Side-chain replacements in a minibinder against an Asgard TrmB domain protein

Our target is the transcription regulator TrmB N-terminal domain-containing protein from the Asgard group.

Here is the target sequence: MADLDSREIYQLLLAISSYTELKRKILMCLAHVYPQAVSGVQLSKMIGYSGQARTLYRGVLDRLKADKVILLDKLTPKLYSIRINHNHHLMNMLVELAQKWGNSLKEKYDVILQKDEQNE

And here is the starting minibinder: MTKKEIKEAAKIAAKNPESEEVKKIIKSMSDDEHFLFLREYKKISSILDTVEMSVFVLEQMKNGDSKMELLFRVLLMLN

Computed backbone of the complex, before any changes:
Amino acid sequence: MADLDSREIYQLLLAISSYTELKRKILMCLAHVYPQAVSGVQLSKMIGYSGQARTLYRGVLDRLKADKVILLDKLTPKLYSIRINHNHHLMNMLVELAQKWGNSLKEKYDVILQKDEQNE
Amino acid sequence: MTKKEIKEAAKIAAKNPESEEVKKIIKSMSDDEHFLFLREYKKISSILDTVEMSVFVLEQMKNGDSKMELLFRVLLMLN
């Protein structure tokens, strides 16, 4: 992934920009923790989701699974395993980015944005 | 570059996105200035235009780590 061409960068930016904020947060968080899978409860905590579980699964996660960007496996009637689909080329790129830059850069970026806009 | 100069560069880029003038301005920027430029550009441009300008900026960069860092910052920005 050291030599990303412009077409791949464009495709990643387009794909991510087409998702809602909630879907983008899910993908970024799952990419960051790959290869670890998480439960719906863990995911909800990671992204700050406070809505109904049914809405999360039916309205969001099933659609991401249909796009083949996540793996959503039912382990028991009440427990799902949720993981980024690393076999998706764009998700592979996202994983590399999120793991290298995710924690420190995301926090730094959010703080810089807030202060810069306030000082403007 | 000052914050005012970056805003002006973004306006110039919005009118003539891939002109030689814009290319020269982008090449003179530091990595942080690239991001600030794209943030200002986003304020006055469509999402598609911002994606295209982001690709144009990334293409001018030589350092792979800096390029990847900017790509991730842009991904976060496009919220």

Every structure and binding outcome we discuss is predicted by computation rather than measured.

Our first candidate is K3Q/L75K. In the binder's first helix, Lys3 rests against target Glu120, while in its fifth helix, Leu75 nestles among target Leu12, Leu13 and Ile16. When introduced into this binder, the pair is predicted to impair binding severely. No reliable bound arrangement emerges, so we have no new contacts to read. A charge in that greasy patch is the likely trouble, though we cannot separate the two replacements. The starting design remains the current lead.

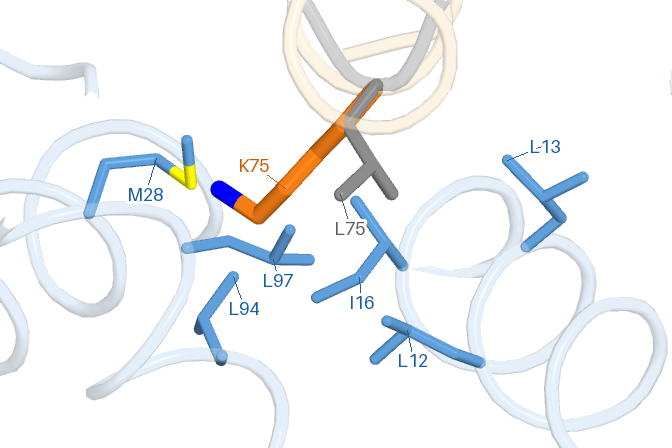
L75K, with the variant laid onto the earlier pose, shows the old side chain in gray, the new in orange, and target residues including Leu12, Leu13 and Ile16 in blue. Each close-up shows one of several predicted models, with close polar atoms joined by dashes; the text follows the consensus of the predictions, so the two can differ.

Next comes L78M, at the end of the fifth helix, where Leu78 leans on target Leu13. By the model's reckoning, this variant is a stronger binder than the current lead. Met78 lies against target Ser17, and its backbone hydrogen-bonds to target Arg24. Perhaps the longer, more flexible side chain lets the helix end settle more comfortably. We carry L78M forward.

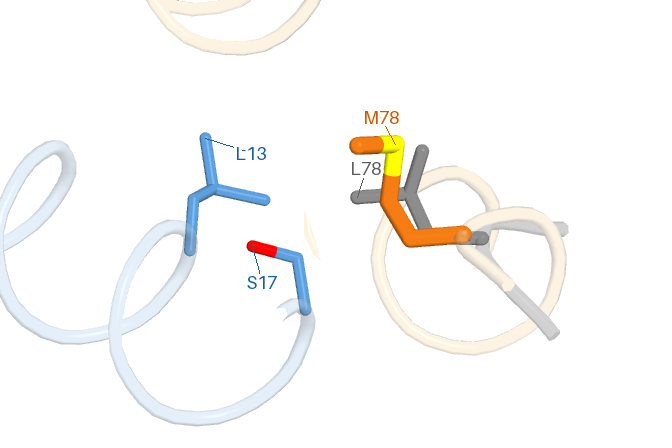
L78M is shown beside target Leu13 and Ser17.

L71M makes the same exchange earlier in that helix, where Leu71 sits among target Ile9, Leu13 and Leu97. Should it be made, recognition of the target is expected to deteriorate sharply. The binder can no longer be placed with confidence. Since methionine is also hydrophobic, this site probably depends on leucine's branched shape. We keep Leu71.

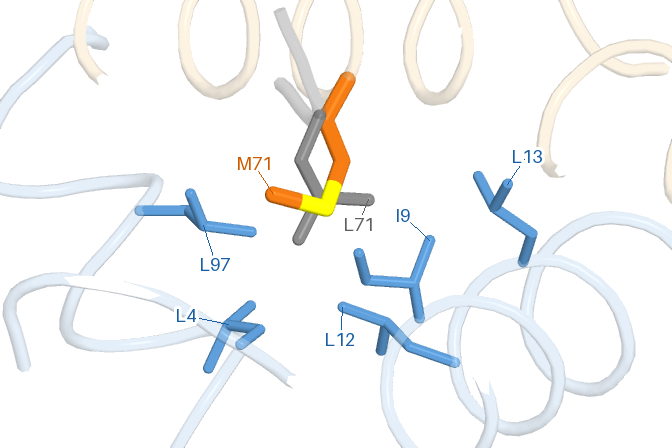
L71M is shown among target Leu4, Ile9, Leu12, Leu13 and Leu97.

With L75E we return to the binder leucine that meets target Leu12, Leu13 and Ile16. Introducing it greatly lowers the predicted affinity, and no trustworthy complex results. This time the replacement stands alone, and together with the lysine candidate it suggests that burying a charge of either sign here costs too much. Leu75 stays.

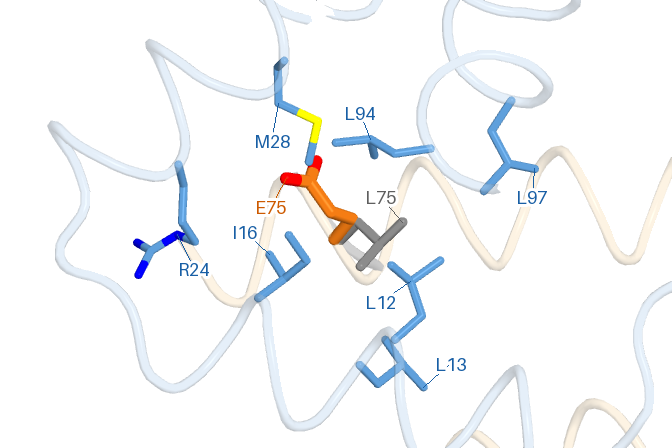
L75E is laid onto the earlier pose, with target residues including Leu12, Leu13 and Ile16.

Now take N63P, in the loop between the binder's fourth and fifth helices, where Asn63 has no lasting contact with the target. The computed binding outlook is positive. Pro63 now rests against target Asp3. Proline restricts the backbone, so it may steady the turn as well as supply a small contact surface. N63P joins L78M in the current lead.

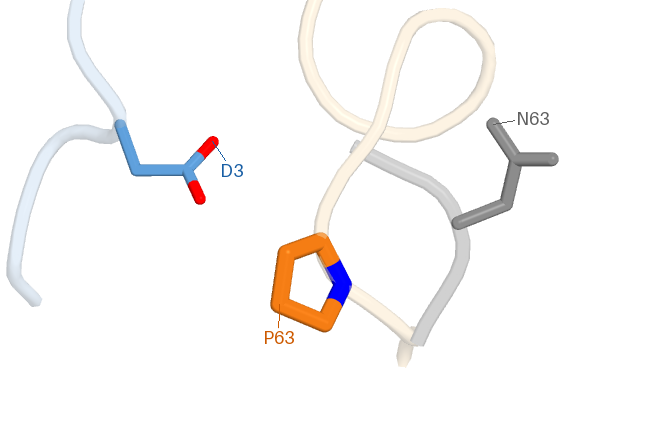
N63P is shown near target Asp3, with the old binder laid onto the new pose.

The candidate D65Y alters the start of the fifth helix, where Asp65 forms a salt bridge with target Lys100 and touches target Trp101. This variant is predicted to bind far worse. Tyr65 finds no stable partner and the binder shifts, bringing its Arg73 against target Ile112 and taking its Met68 off target Met1. The charge pair plausibly helps hold the helix in position, so we retain Asp65.

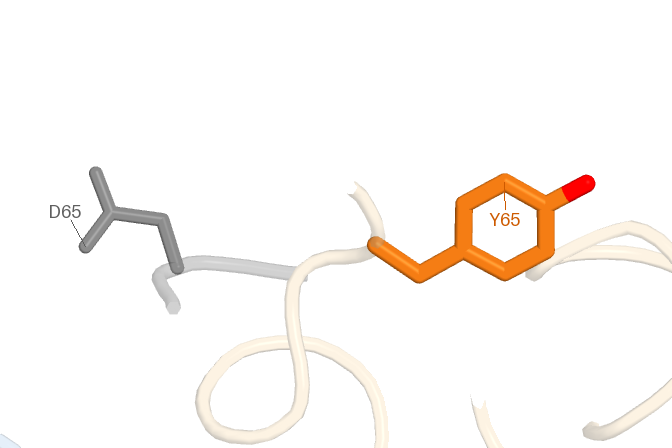
D65Y is shown with the old binder laid onto the new pose and no target residue near enough to draw.

Over in the fourth helix, L58F replaces a leucine that only grazes target Ile9. When introduced into this binder, it impairs modelled binding. Phe58 does make fuller contact with that isoleucine, so the contacts do not explain the loss. Notice that touching more of the target is no guarantee of a better design. We keep Leu58.

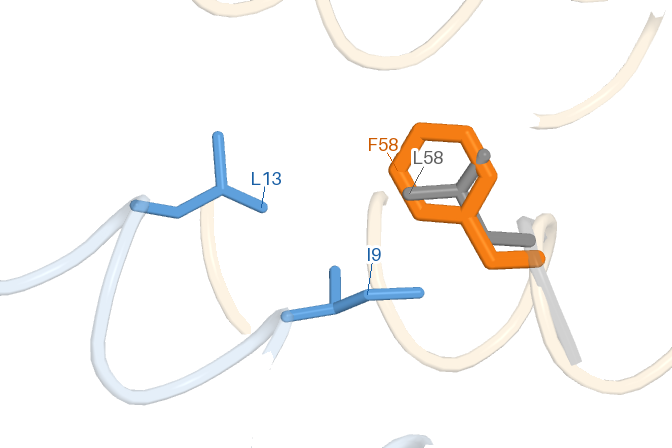
L58F is shown with target Ile9 and Leu13.

Next door, E59Y replaces a glutamate that lies against target Ser6 and hydrogen-bonds to it. By the model's reckoning, this variant is a much weaker binder than the current lead. Tyr59 hardly reaches the serine, although binder Asn79 gains a backbone hydrogen bond to target Arg24. The bulky ring probably cannot fit closely against Ser6 on the target, and Glu59 stays.

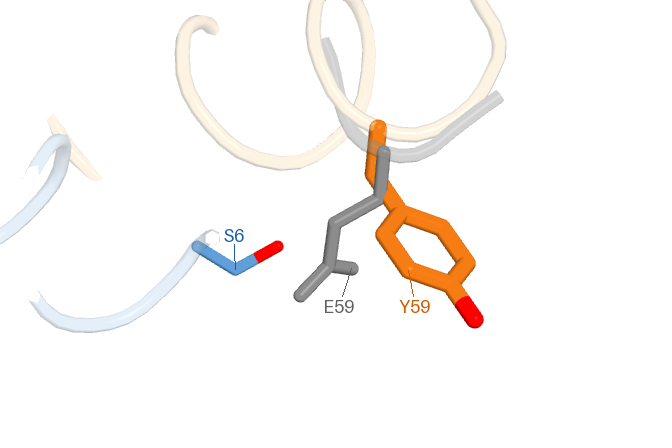
E59Y is shown next to target Ser6.

N79S changes the binder's C-terminal residue, an asparagine that touches and hydrogen-bonds to target Arg24. Should this replacement be made, recognition is predicted to deteriorate. Ser79 merely brushes target Ile16, Arg24 and Met28. Elsewhere, binder Arg73 picks up target Leu105, and binder Met68 loses target Met1. Serine may simply be too short to engage the arginine, so we keep Asn79.

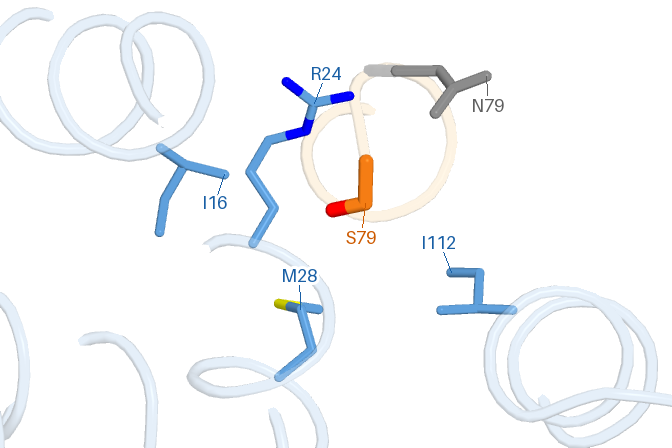
N79S is shown with target Ile16, Arg24, Met28 and Ile112, the old binder laid onto the new pose.

Now consider F72I/L76M, both in the fifth helix. Phe72 spreads across target Leu97, Ala98, Trp101, Gly102 and Leu105, while Leu76 meets target Met28, Leu105 and Tyr109. Introducing the pair lowers the computed affinity substantially. Ile72 no longer reaches target Ala98 or Gly102, and Met76 lets go of target Leu105. This hydrophobic surface seems less completely covered, although either replacement could be responsible. Neither is kept.

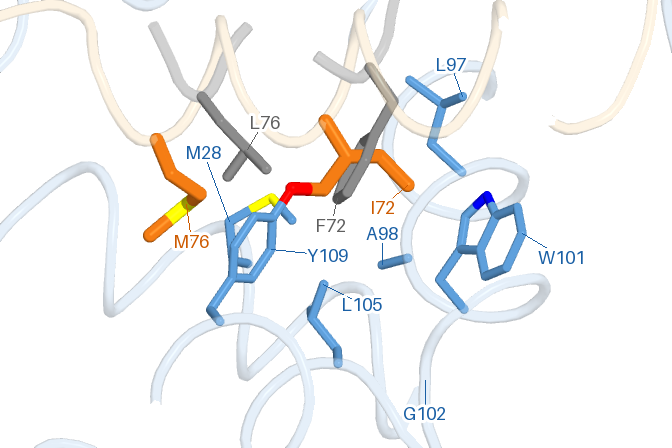
F72I/L76M is shown against target Met28, Leu97, Ala98, Trp101, Gly102, Leu105 and Tyr109.

The candidate E69I/M78L replaces Glu69, which lies on target Trp101, and restores leucine in place of Met78, whose backbone bonds to target Arg24. The predicted binding outlook is strongly negative. Both of those contacts survive, and binder Ile47 gains one with target Ser17. However, binder Asp65 loses its salt bridge to target Lys100, and binder Met68 and Phe72 lose target Met1 and Leu105, respectively. The damage appears to be spread along the helix, and we cannot assign it to one replacement. The current lead stands.

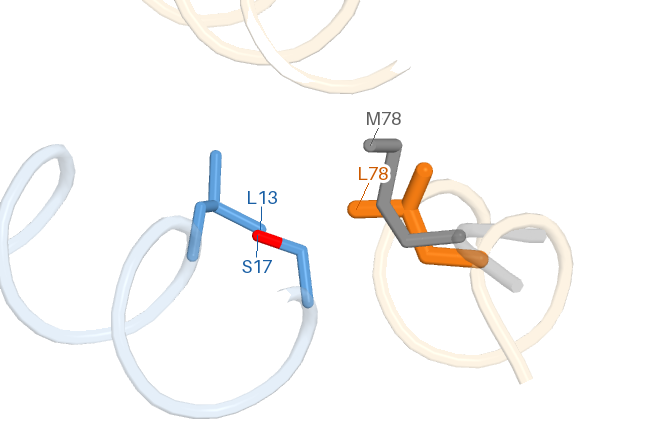
M78L is shown beside target Leu13 and Ser17.

With E59S we revisit the binder glutamate that hydrogen-bonds to target Ser6. This variant binds worse in the prediction. Ser59 makes only glancing contact with the target serine, and binder Met68 parts from target Met1. A hydroxyl can form hydrogen bonds, but on so short a side chain it presumably cannot span the gap. We leave Glu59 in place.

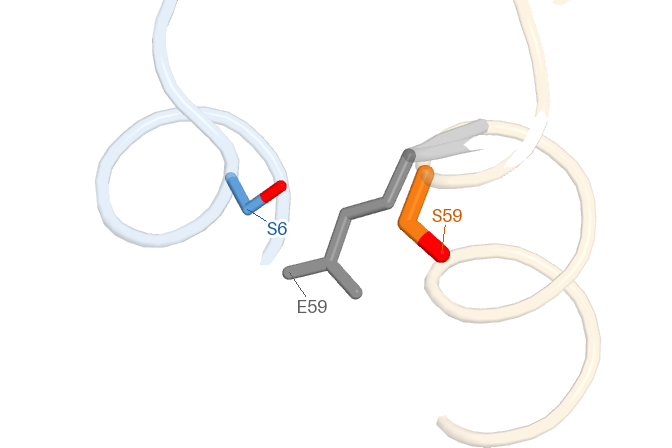
E59S is shown next to target Ser6.

E59I puts a branched hydrocarbon in place of that same hydrogen-bonding partner of target Ser6. When introduced into this binder, it has essentially no effect on predicted binding. Ile59 cannot make the hydrogen bond, but it stays snug against the serine, and binder Val55 gains contact with target Ile9. Close packing can apparently stand in for the polar bond. With no clear gain, the current lead keeps Glu59.

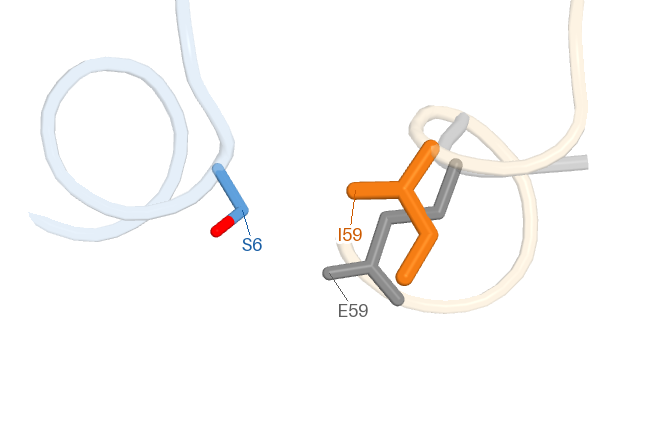
E59I is shown by target Ser6, with the old binder laid onto the new pose.

Back in the fifth helix, E69D shortens the side chain lying on target Trp101 by one carbon. By the model's reckoning, this variant is a far weaker binder than the current lead. Asp69 scarcely meets the tryptophan, and binder Leu76 loses target Leu105. Since the charge is unchanged, reach is the likely issue. We set this candidate aside.

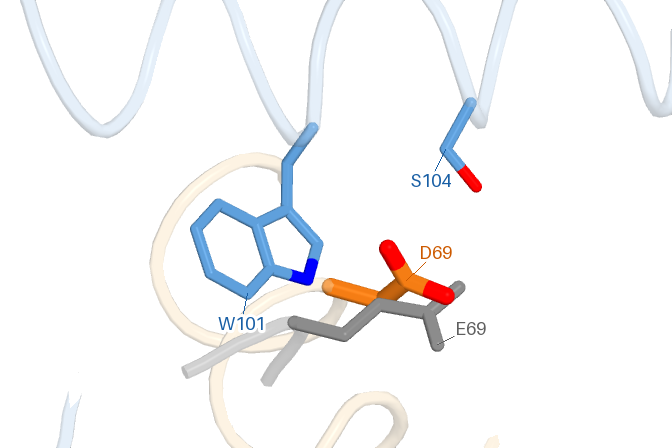
E69D is shown with target Trp101 and Ser104.

E59H offers target Ser6 an imidazole ring in place of the glutamate that touches and bonds to it. Should it be made, recognition is expected to deteriorate. His59 only skims the serine, and we do not keep it. Tyrosine, serine and histidine all loosen this contact and fare worse, whereas isoleucine preserves it and holds level, which suggests that fit matters more here than polarity.

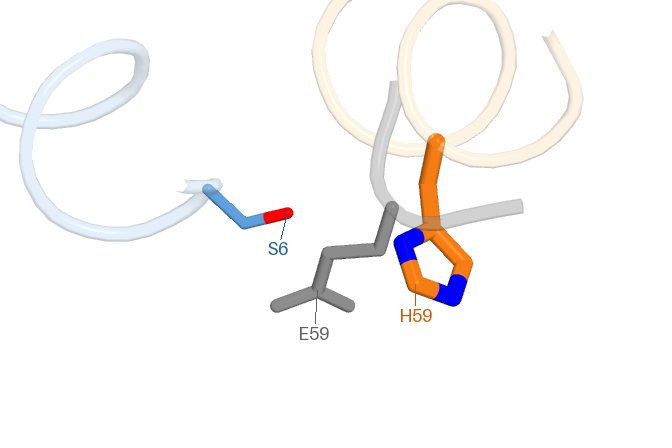
E59H is shown next to target Ser6.

M68R/E69H changes two neighbors in the fifth helix. Met68 touches target Met1, Leu4 and Leu97, and Glu69 rests on target Trp101. Introducing the pair raises the predicted affinity. Arg68 forms a salt bridge with target Glu96, hydrogen-bonds to the backbone of target Ala2, and lies along target Leu4 and Trp101. His69 maintains contact with that tryptophan. Arginine may suit this spot because its stem packs while its charged tip finds polar partners, but neither replacement is tested alone, so the credit belongs to the pair. We carry both forward.

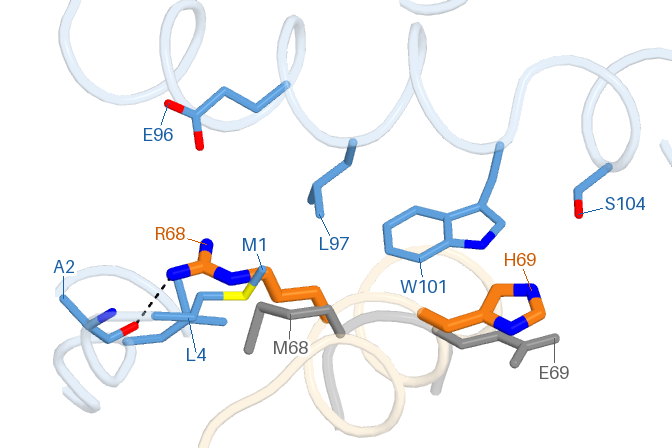
M68R/E69H is shown among target residues including Ala2, Leu4, Glu96 and Trp101.

The best design overall therefore carries N63P/M68R/E69H/L78M. It is predicted to bind far better than the start, with a confidently modelled interface.

Here is its sequence: MTKKEIKEAAKIAAKNPESEEVKKIIKSMSDDEHFLFLREYKKISSILDTVEMSVFVLEQMKPGDSKRHLLFRVLLMMN

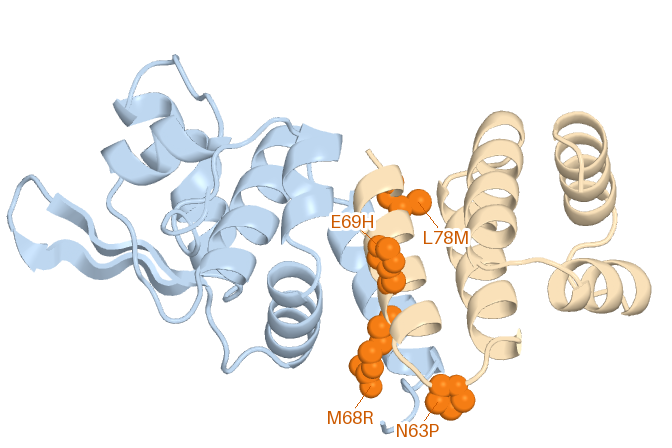
The whole final complex shows the target in pale blue and the binder in pale orange, with the side chains that differ from the start as orange spheres.

So what does this target want from a binder? The predictions favor a hydrophobic face on the binder's fifth helix, with well-matched shapes. That means leucine at 71 against target Ile9, Leu13 and Leu97, and leucine at 75 against target Leu12, Leu13 and Ile16. Binder Phe72 and Leu76, tested only together, cover the region around target Met28, Trp101 and Leu105. Alongside, binder Leu48, Val51 and Val55 meet target Tyr10, although no candidate probes them.

Around that core, the predictions favor side chains that reach particular partners: aspartate at 65 for target Lys100, arginine at 68 together with histidine at 69 for target Glu96 and Trp101, methionine at 78 near target Ser17, and asparagine at 79 for target Arg24. They also favor proline at 63 beside target Asp3, and either glutamate or isoleucine at 59 against target Ser6.

The changes to avoid in the binder, by these same predictions, are a charge at 75, methionine at 71, the aromatic rings tried at 58, 59 and 65, and shortening to serine at 59 or 79 or to aspartate at 69.